Sidechain swaps in a nanobody designed against a bacterial immunity protein

The target is a contact-dependent growth inhibition system immunity protein from Streptomycetaceae, possibly just one domain of it: MTPVPPVNRGRSPEELERDAWPDPPADATRLVTTVHALRRRPIGTLTVEDLRRLLGQQVGVPFVLPLALEILRRNPMAEGDLYEGDLLAAVLALPPEVWHASPHLAREARAVLAALPAPPPGRPPAVGAVGQRGLSSSRGPR

The starting nanobody, numbered sequentially along the chain: QVQLQESGGGLVQPGGSLRLSCAASGTIFRLNGMGWYRQAPGKERELVASINGGGDLDYAESVEGRFTISRDNVKNTLYLQMNSLKPEDTAMYYCRDLYRNSWGQGTQVTVSS

Predicted complex (target, then binder):
């Protein structure tokens, strides 16, 4: 069994995926061109908002999700451009197969949720190894 | 590299329905952003419907309420359910990966009485 090497933060998602996309087409939307640009930046330079955008589009997930969880461990309510906690919301909206493939990251996400301030009365947080489906329905990214 | 193959086109009467499928193969982790386009003879290719990686939908005004785009990321398949078809929906329909700019070869839809 070969140990998993640490992620090189000087590499971009494009390099880490070993999947060079063509340049964006002339009719690409702003969202498409933004995702292309972010895939070419070293992952260590991605901001909270950059990570939120990539995770929201489910691009580069195996490489950017660990970085998002590292940020969330220090500040679970980290905010990109939308609202306080929008990075956590994007992480929790990831589909069950992401968590099934990465039980270690699921444990890290549960640890982040366990460290949250107490929720308002009557609305407990949902937690699971697979990103509980009920949790994703209260406030999902669009 | 992603390969896209459309199916489900055919001849249908006005008011009828068809469901188009687009199977993706090759080295693909997930269908992040996909779209259906169509091209009628002598016209430019136009967007019909798209779905992004977050599940946000966009429809051409001419098809809204009649067509529904969806995707199945387990099967790596994109769908277009077309209801209440009109003669002006007659075209070659193409599936597109919006990020990789990959196109299928198309499937013909003909709406004629």

All structures and changes in binding described here are computed predictions, and none has been checked by experiment.

Trial 1. What happens with F29G in CDR1 and N52D in CDR2? Prediction: affinity is higher. Binder position 29 has no lasting contact as either Phe or Gly. Asn52 only rests against target Gln57, while Asp52 also hydrogen-bonds to it, as suits a carboxylate beside an amide. Binder Asn32 loses touch with target Val59. The new bond may explain the gain, though neither swap is tested alone. Both join the running best.

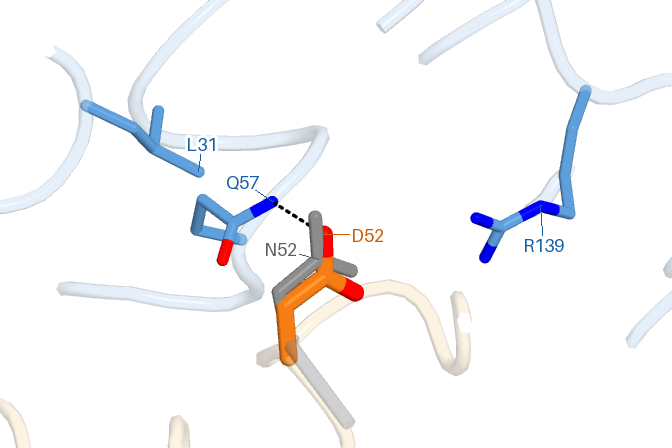
N52D near target Leu31, Gln57 and Arg139, with the old side chain gray, the new one orange and target residues blue. The close-ups each come from a single predicted structure, whose polar contacts are dashed; only those that persist from model to model count as bonds in the text.

Trial 2. How do N32D in CDR1 and G53S in CDR2 fare? Prediction: a large loss, with no reliable placement on the target. In the running best, Asn32 hydrogen-bonds to the backbone of target Gln57 and Gln58, and the Gly53 backbone bonds to Gln57. Aspartate cannot donate hydrogen bonds as asparagine does, and serine may crowd a close approach. Either could be responsible, and neither is kept.

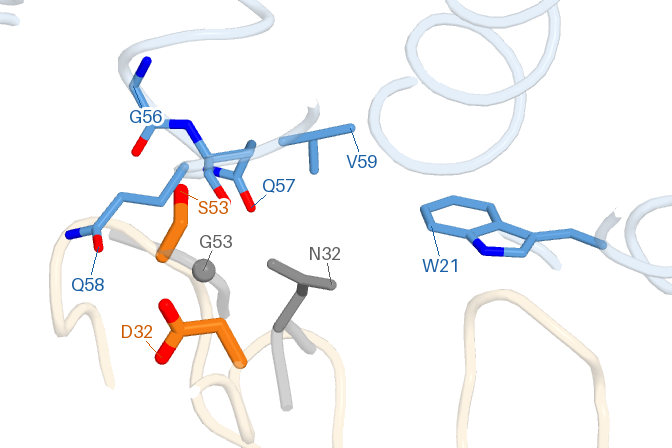
G53S and N32D laid onto the earlier design's pose, near target Gln57, Gln58 and Val59.

Trial 3. What does Y99F in CDR3 do? Prediction: essentially no change. Tyr99 nestles against target Trp21 and the helix residues Val32 and Val35, bonds through its backbone to His36, and hydrogen-bonds to Gln57. Phe99, lacking the hydroxyl, loses only the Gln57 bond. This suggests that the ring's fit against the hydrophobic patch matters more than its polar tip. The running best keeps Tyr99.

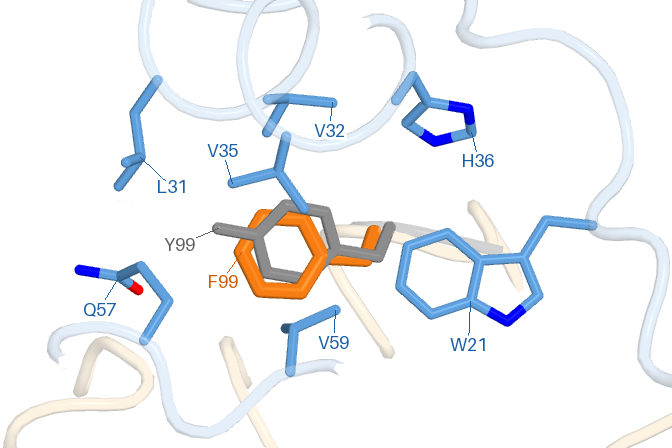
Y99F among target Trp21, Val32, Val35, His36 and Gln57.

Trial 4. What about Y99N and R100L, side by side in CDR3? Prediction: the pair comes out far behind, and the model cannot settle on a binding arrangement. Asparagine is a small, polar substitute for the ring that covers target Trp21, Val32 and Val35. Leucine cannot reproduce Arg100's salt bridge to target Asp19, even if it could lean on Trp21 as the arginine does. Both losses plausibly matter, and both swaps are dropped.

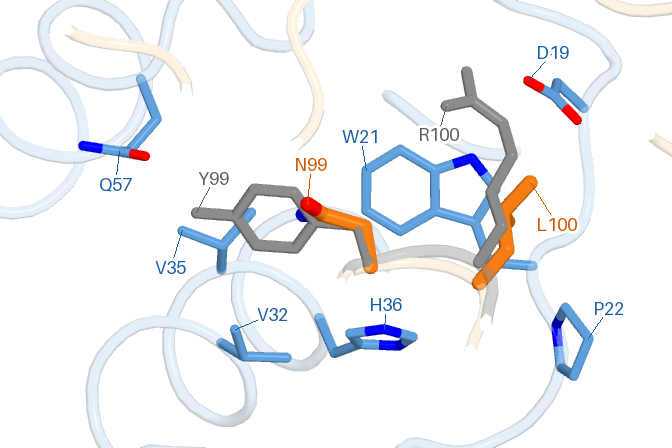
Y99N and R100L laid onto the earlier design's pose, near target Asp19, Trp21, Val32 and Val35.

Trial 5. Where do D52E in CDR2 and R100Y in CDR3 lead? Prediction: the design is much less likely to bind, by the model, and has no dependable docked position. Glutamate keeps Asp52's charge but is longer, which could spoil the hydrogen bond to target Gln57. Tyrosine removes the positive charge facing target Asp19. This trial cannot separate the effects, and the running best stands.

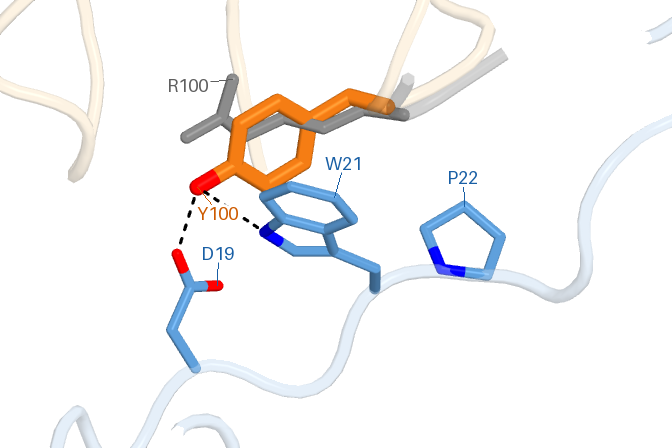
R100Y beside target Asp19, Trp21 and Pro22.

Trial 6. How does the design respond to I28G in CDR1 and G53N in CDR2? Prediction: affinity is lower. Ile28 lies against target Asp19, a contact Gly28 gives up. Asn53 sits against target Gln57 and bonds to its backbone, while its own backbone bonds to Gln58. Nearby, binder Asn32 loses its bonds to that stretch of backbone, and binder Arg30 shifts its bond from the Gln58 side chain to the backbone. The new contacts seem not to repay those lost, so both swaps are discarded.

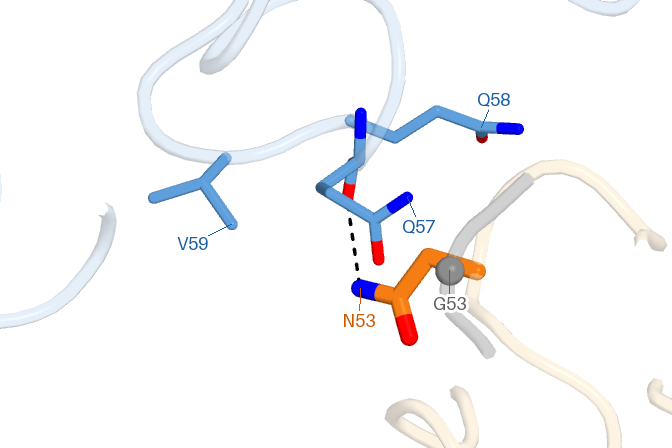
G53N next to target Gln57, Gln58 and Val59.

Trial 7. What comes of G53T in CDR2 with Y99W in CDR3? Prediction: a large loss, leaving the nanobody's placement uncertain. Threonine adds a branched side chain where the Gly53 backbone meets target Gln57. Tryptophan puts a larger ring system where Tyr99 meets target Trp21, Val32 and Val35. Crowding at either site is possible, but there are no trustworthy new contacts to show it. Neither swap stays.

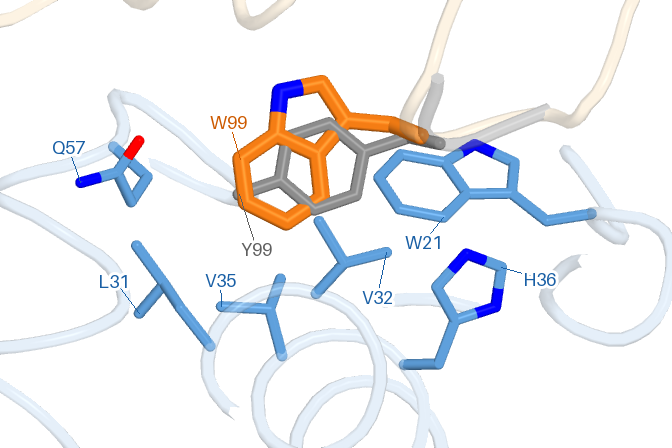
Y99W with target Trp21, Leu31, Val32, Val35 and His36.

Trial 8. And if Y99W is paired with its CDR3 neighbor L98M? Prediction: the swaps strongly destabilize the complex. Met98, like Leu98, only grazes target Val32. Trp99 retains the hydrophobic contacts and the backbone bond to target His36, reaches Leu31, and presses against Gln57 instead of hydrogen-bonding to it. Losing that bond was harmless in trial 3, so the contacts do not explain this result. Both Trp99 variants fare badly, hinting at a size limit, and Tyr99 and Leu98 remain.

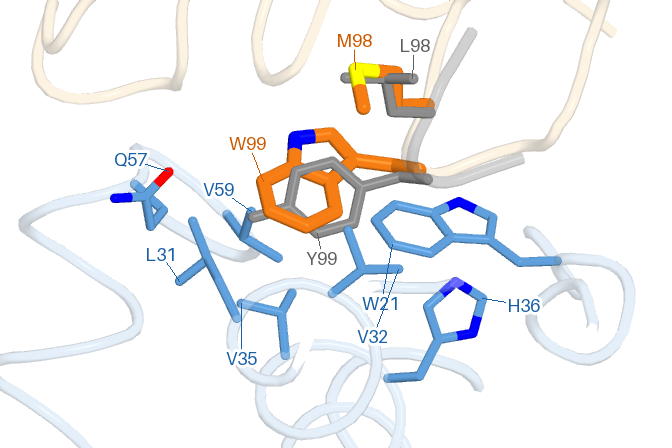
Y99W and L98M near target Trp21, Leu31, Val32, Val35 and Gln57.

Trial 9. What is the effect of D52L in CDR2 and L98T in CDR3? Prediction: affinity is much lower. Leu52 cannot make Asp52's hydrogen bond and merely brushes target Leu31 and Gln57. Thr98 stays peripheral, skimming target Pro25 as well as Val32. Binder Asn32 picks up contact with target Val59 but loses its bond to the Gln57 backbone. Weaker polar pairing around Gln57 is a likely contributor, and the pair is rejected.

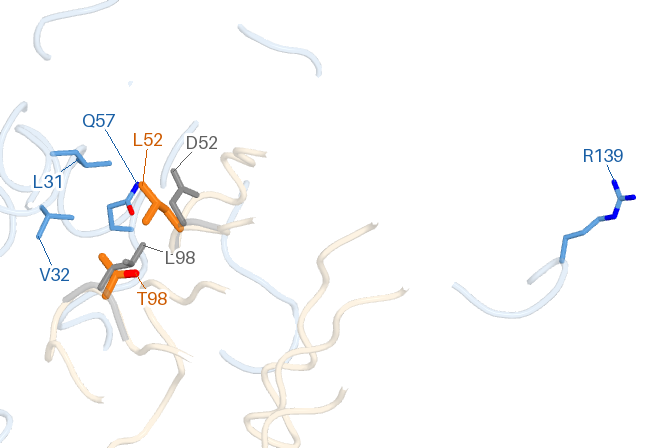
D52L and L98T near target Leu31, Val32 and Gln57.

Trial 10. What does R100Y do alone? Prediction: it comes out far behind, with no convincing bound arrangement. Arg100 both pairs with target Asp19 and lies against Trp21. Tyrosine could supply a flat surface for the tryptophan but no charge for the aspartate, so the salt bridge appears important. This swap could by itself account for trial 5, leaving D52E unjudged. Arg100 stays.

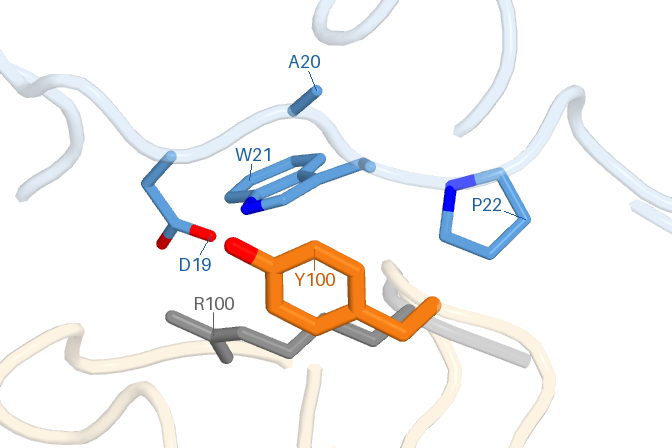
R100Y laid onto the earlier design's pose, near target Asp19, Trp21 and Pro22.

Trial 11. How does G54I in CDR2 turn out? Prediction: the design is less likely to bind, by the model. Gly54 only lightly touches target Gly56 and Gln57 in the running best. Ile54 rests on Gly56 and forms a backbone-to-backbone hydrogen bond with it, while binder Asn32 gains contact with target Val59 and Tyr99 with Gln57. These additions do not explain a loss. Perhaps the loop needs a shape that glycine adopts more easily. Gly54 is retained.

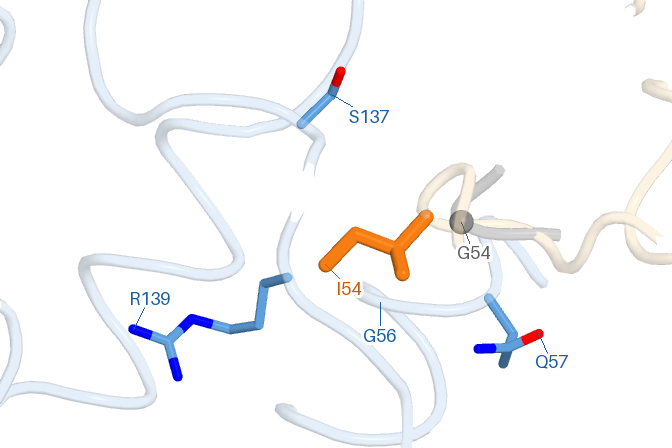
G54I near target Gly56, Gln57, Ser137 and Arg139.

Trial 12. What happens when L98Y accompanies R100Y in CDR3? Prediction: a loss, though a smaller one than for R100Y alone. Tyr100 lies against target Asp19 and Trp21, with a hydrogen bond to Asp19 replacing the salt bridge. Binder Tyr99 gains contact with target His36 and loses its Gln57 bond. Tyr98 only skims target Pro25 and Val32, so its contacts do not show why it softens the loss. A neutral partner for Asp19 still seems second best, and neither swap is adopted.

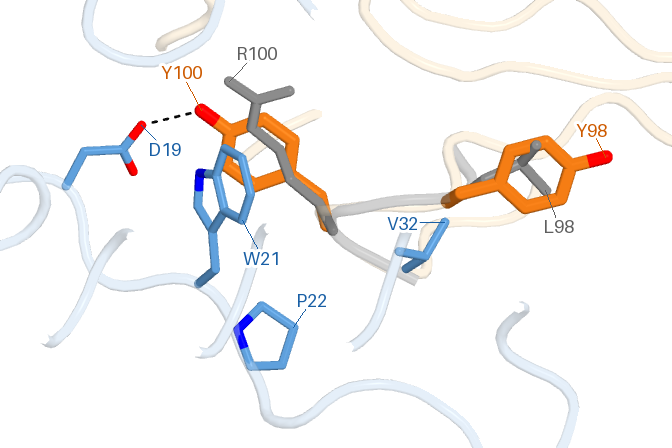
R100Y and L98Y near target Asp19, Trp21, Pro22 and Val32.

Trial 13. How do R30N in CDR1 and D52L in CDR2 compare with the running best? Prediction: affinity is far lower. Arg30 hydrogen-bonds to target Gln58, which the shorter Asn30 hardly reaches. Leu52 settles against target Leu31, giving up Asp52's hold on Gln57. Each swap removes a polar link to the neighboring glutamines, and either may contribute. The running best is unchanged.

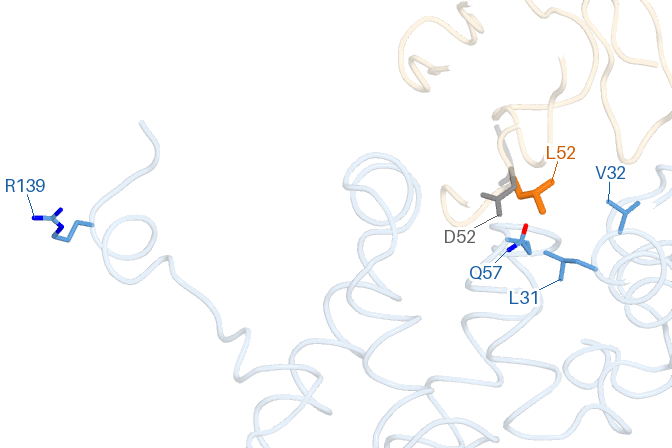
D52L among target Leu31, Val32, Gln57 and Arg139.

Trial 14. What does N32L in CDR1 bring? Prediction: it stabilizes the complex. Asn32's hydrogen bonds to the backbone of target Gln57 and Gln58 disappear, the nanobody shifts, and Leu32 tucks against target Trp21 and Val59. Covering these nonpolar side chains is apparently worth more than the polar bonds. As a lone swap, N32L earns the credit and enters the running best.

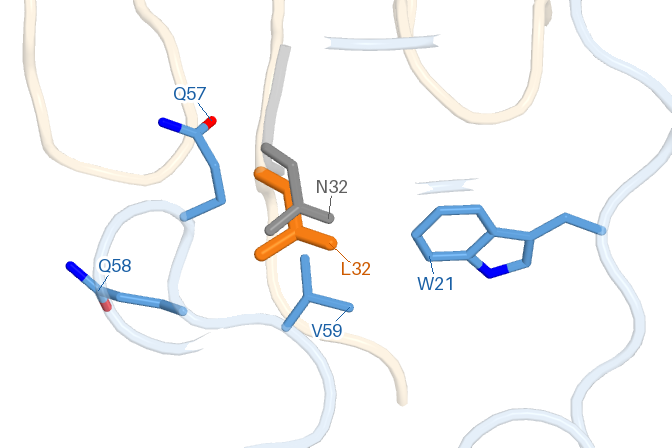
N32L with target Trp21, Gln57, Gln58 and Val59.

Trial 15. What follows from G33F in CDR1 together with Y99F in CDR3? Prediction: the pair comes out ahead. Gly33 has no lasting contact, whereas Phe33 lies against target Leu31 and Val32, a nonpolar helix surface suited to a ring. Phe99 keeps Tyr99's hydrophobic contacts and His36 bond, and trades the Gln57 hydrogen bond for close contact with Gln57 and Val59. The nanobody shifts again: binder Leu32 leaves target Trp21, and binder Arg96 loses its salt bridge to target Asp27. Y99F was neutral earlier, which points toward Phe33, but that was in a different pose and G33F is never tested alone. Both are carried forward.

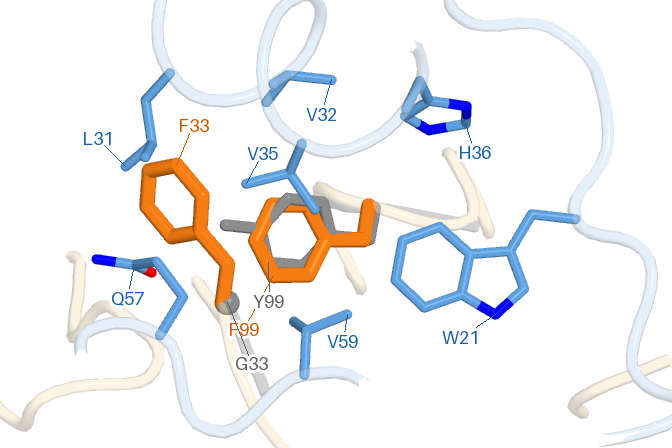
Y99F and G33F near target Trp21, Leu31, Val32, Val35 and Val59.

Trial 16. What about L32I in CDR1 and F99L in CDR3? Prediction: a large loss. Leu32 now rests on target Gln58, while Ile32 contacts Val59 instead. Leu99 still meets target Trp21, Val32 and Val35 and keeps the backbone bond to His36, but no longer reaches Gln57 or Val59. Leucine may fill this space less well than a flat ring, though isoleucine's different branching could also contribute. Neither swap is kept.

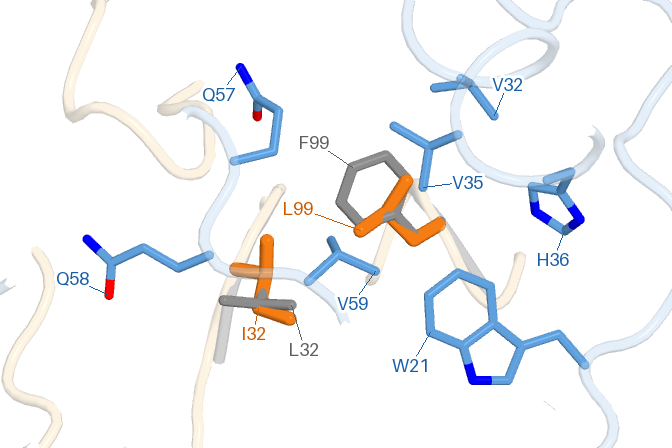
F99L and L32I near target Trp21, Val32, Val35, Gln58 and Val59.

The best design overall is the one from trial 15, carrying F29G, N32L, G33F, N52D and Y99F. Its predicted affinity is far higher than that of the starting nanobody, and its interface is modelled with confidence.

Its sequence: QVQLQESGGGLVQPGGSLRLSCAASGTIGRLLFMGWYRQAPGKERELVASIDGGGDLDYAESVEGRFTISRDNVKNTLYLQMNSLKPEDTAMYYCRDLFRNSWGQGTQVTVSS

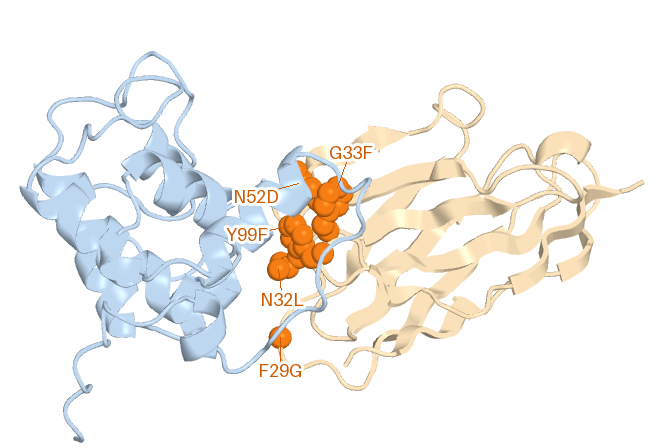
The whole final complex, with the target pale blue, the binder pale orange and side chains that differ from the start as orange spheres.

So what does this target want? The predictions favor nonpolar cover for its Trp21, Leu31, Val32, Val35 and Val59. That means Phe or Tyr at binder position 99, with the backbone bonded to target His36, and Leu at 32, with Phe33 alongside in the best design.

Around that patch, the predictions favor specific polar partners. Binder Arg100 pairs with target Asp19, Asp52 bonds to Gln57, and Arg30 bonds to Gln58 and, in the final model, forms a salt bridge with Glu97. Glycines at binder positions 53 and 54 let the CDR2 backbone bond to target Gly56, Gln57 and Gln58.

The predictions argue against removing the charge at binder position 100 or adding bulk at 54. Side chains at 53, Leu at 52, and Trp, Leu or Asn at 99 also look best avoided, although these appear only in paired swaps. Extra contacts alone are a poor guide, since several variants gain them and still fall behind in the prediction.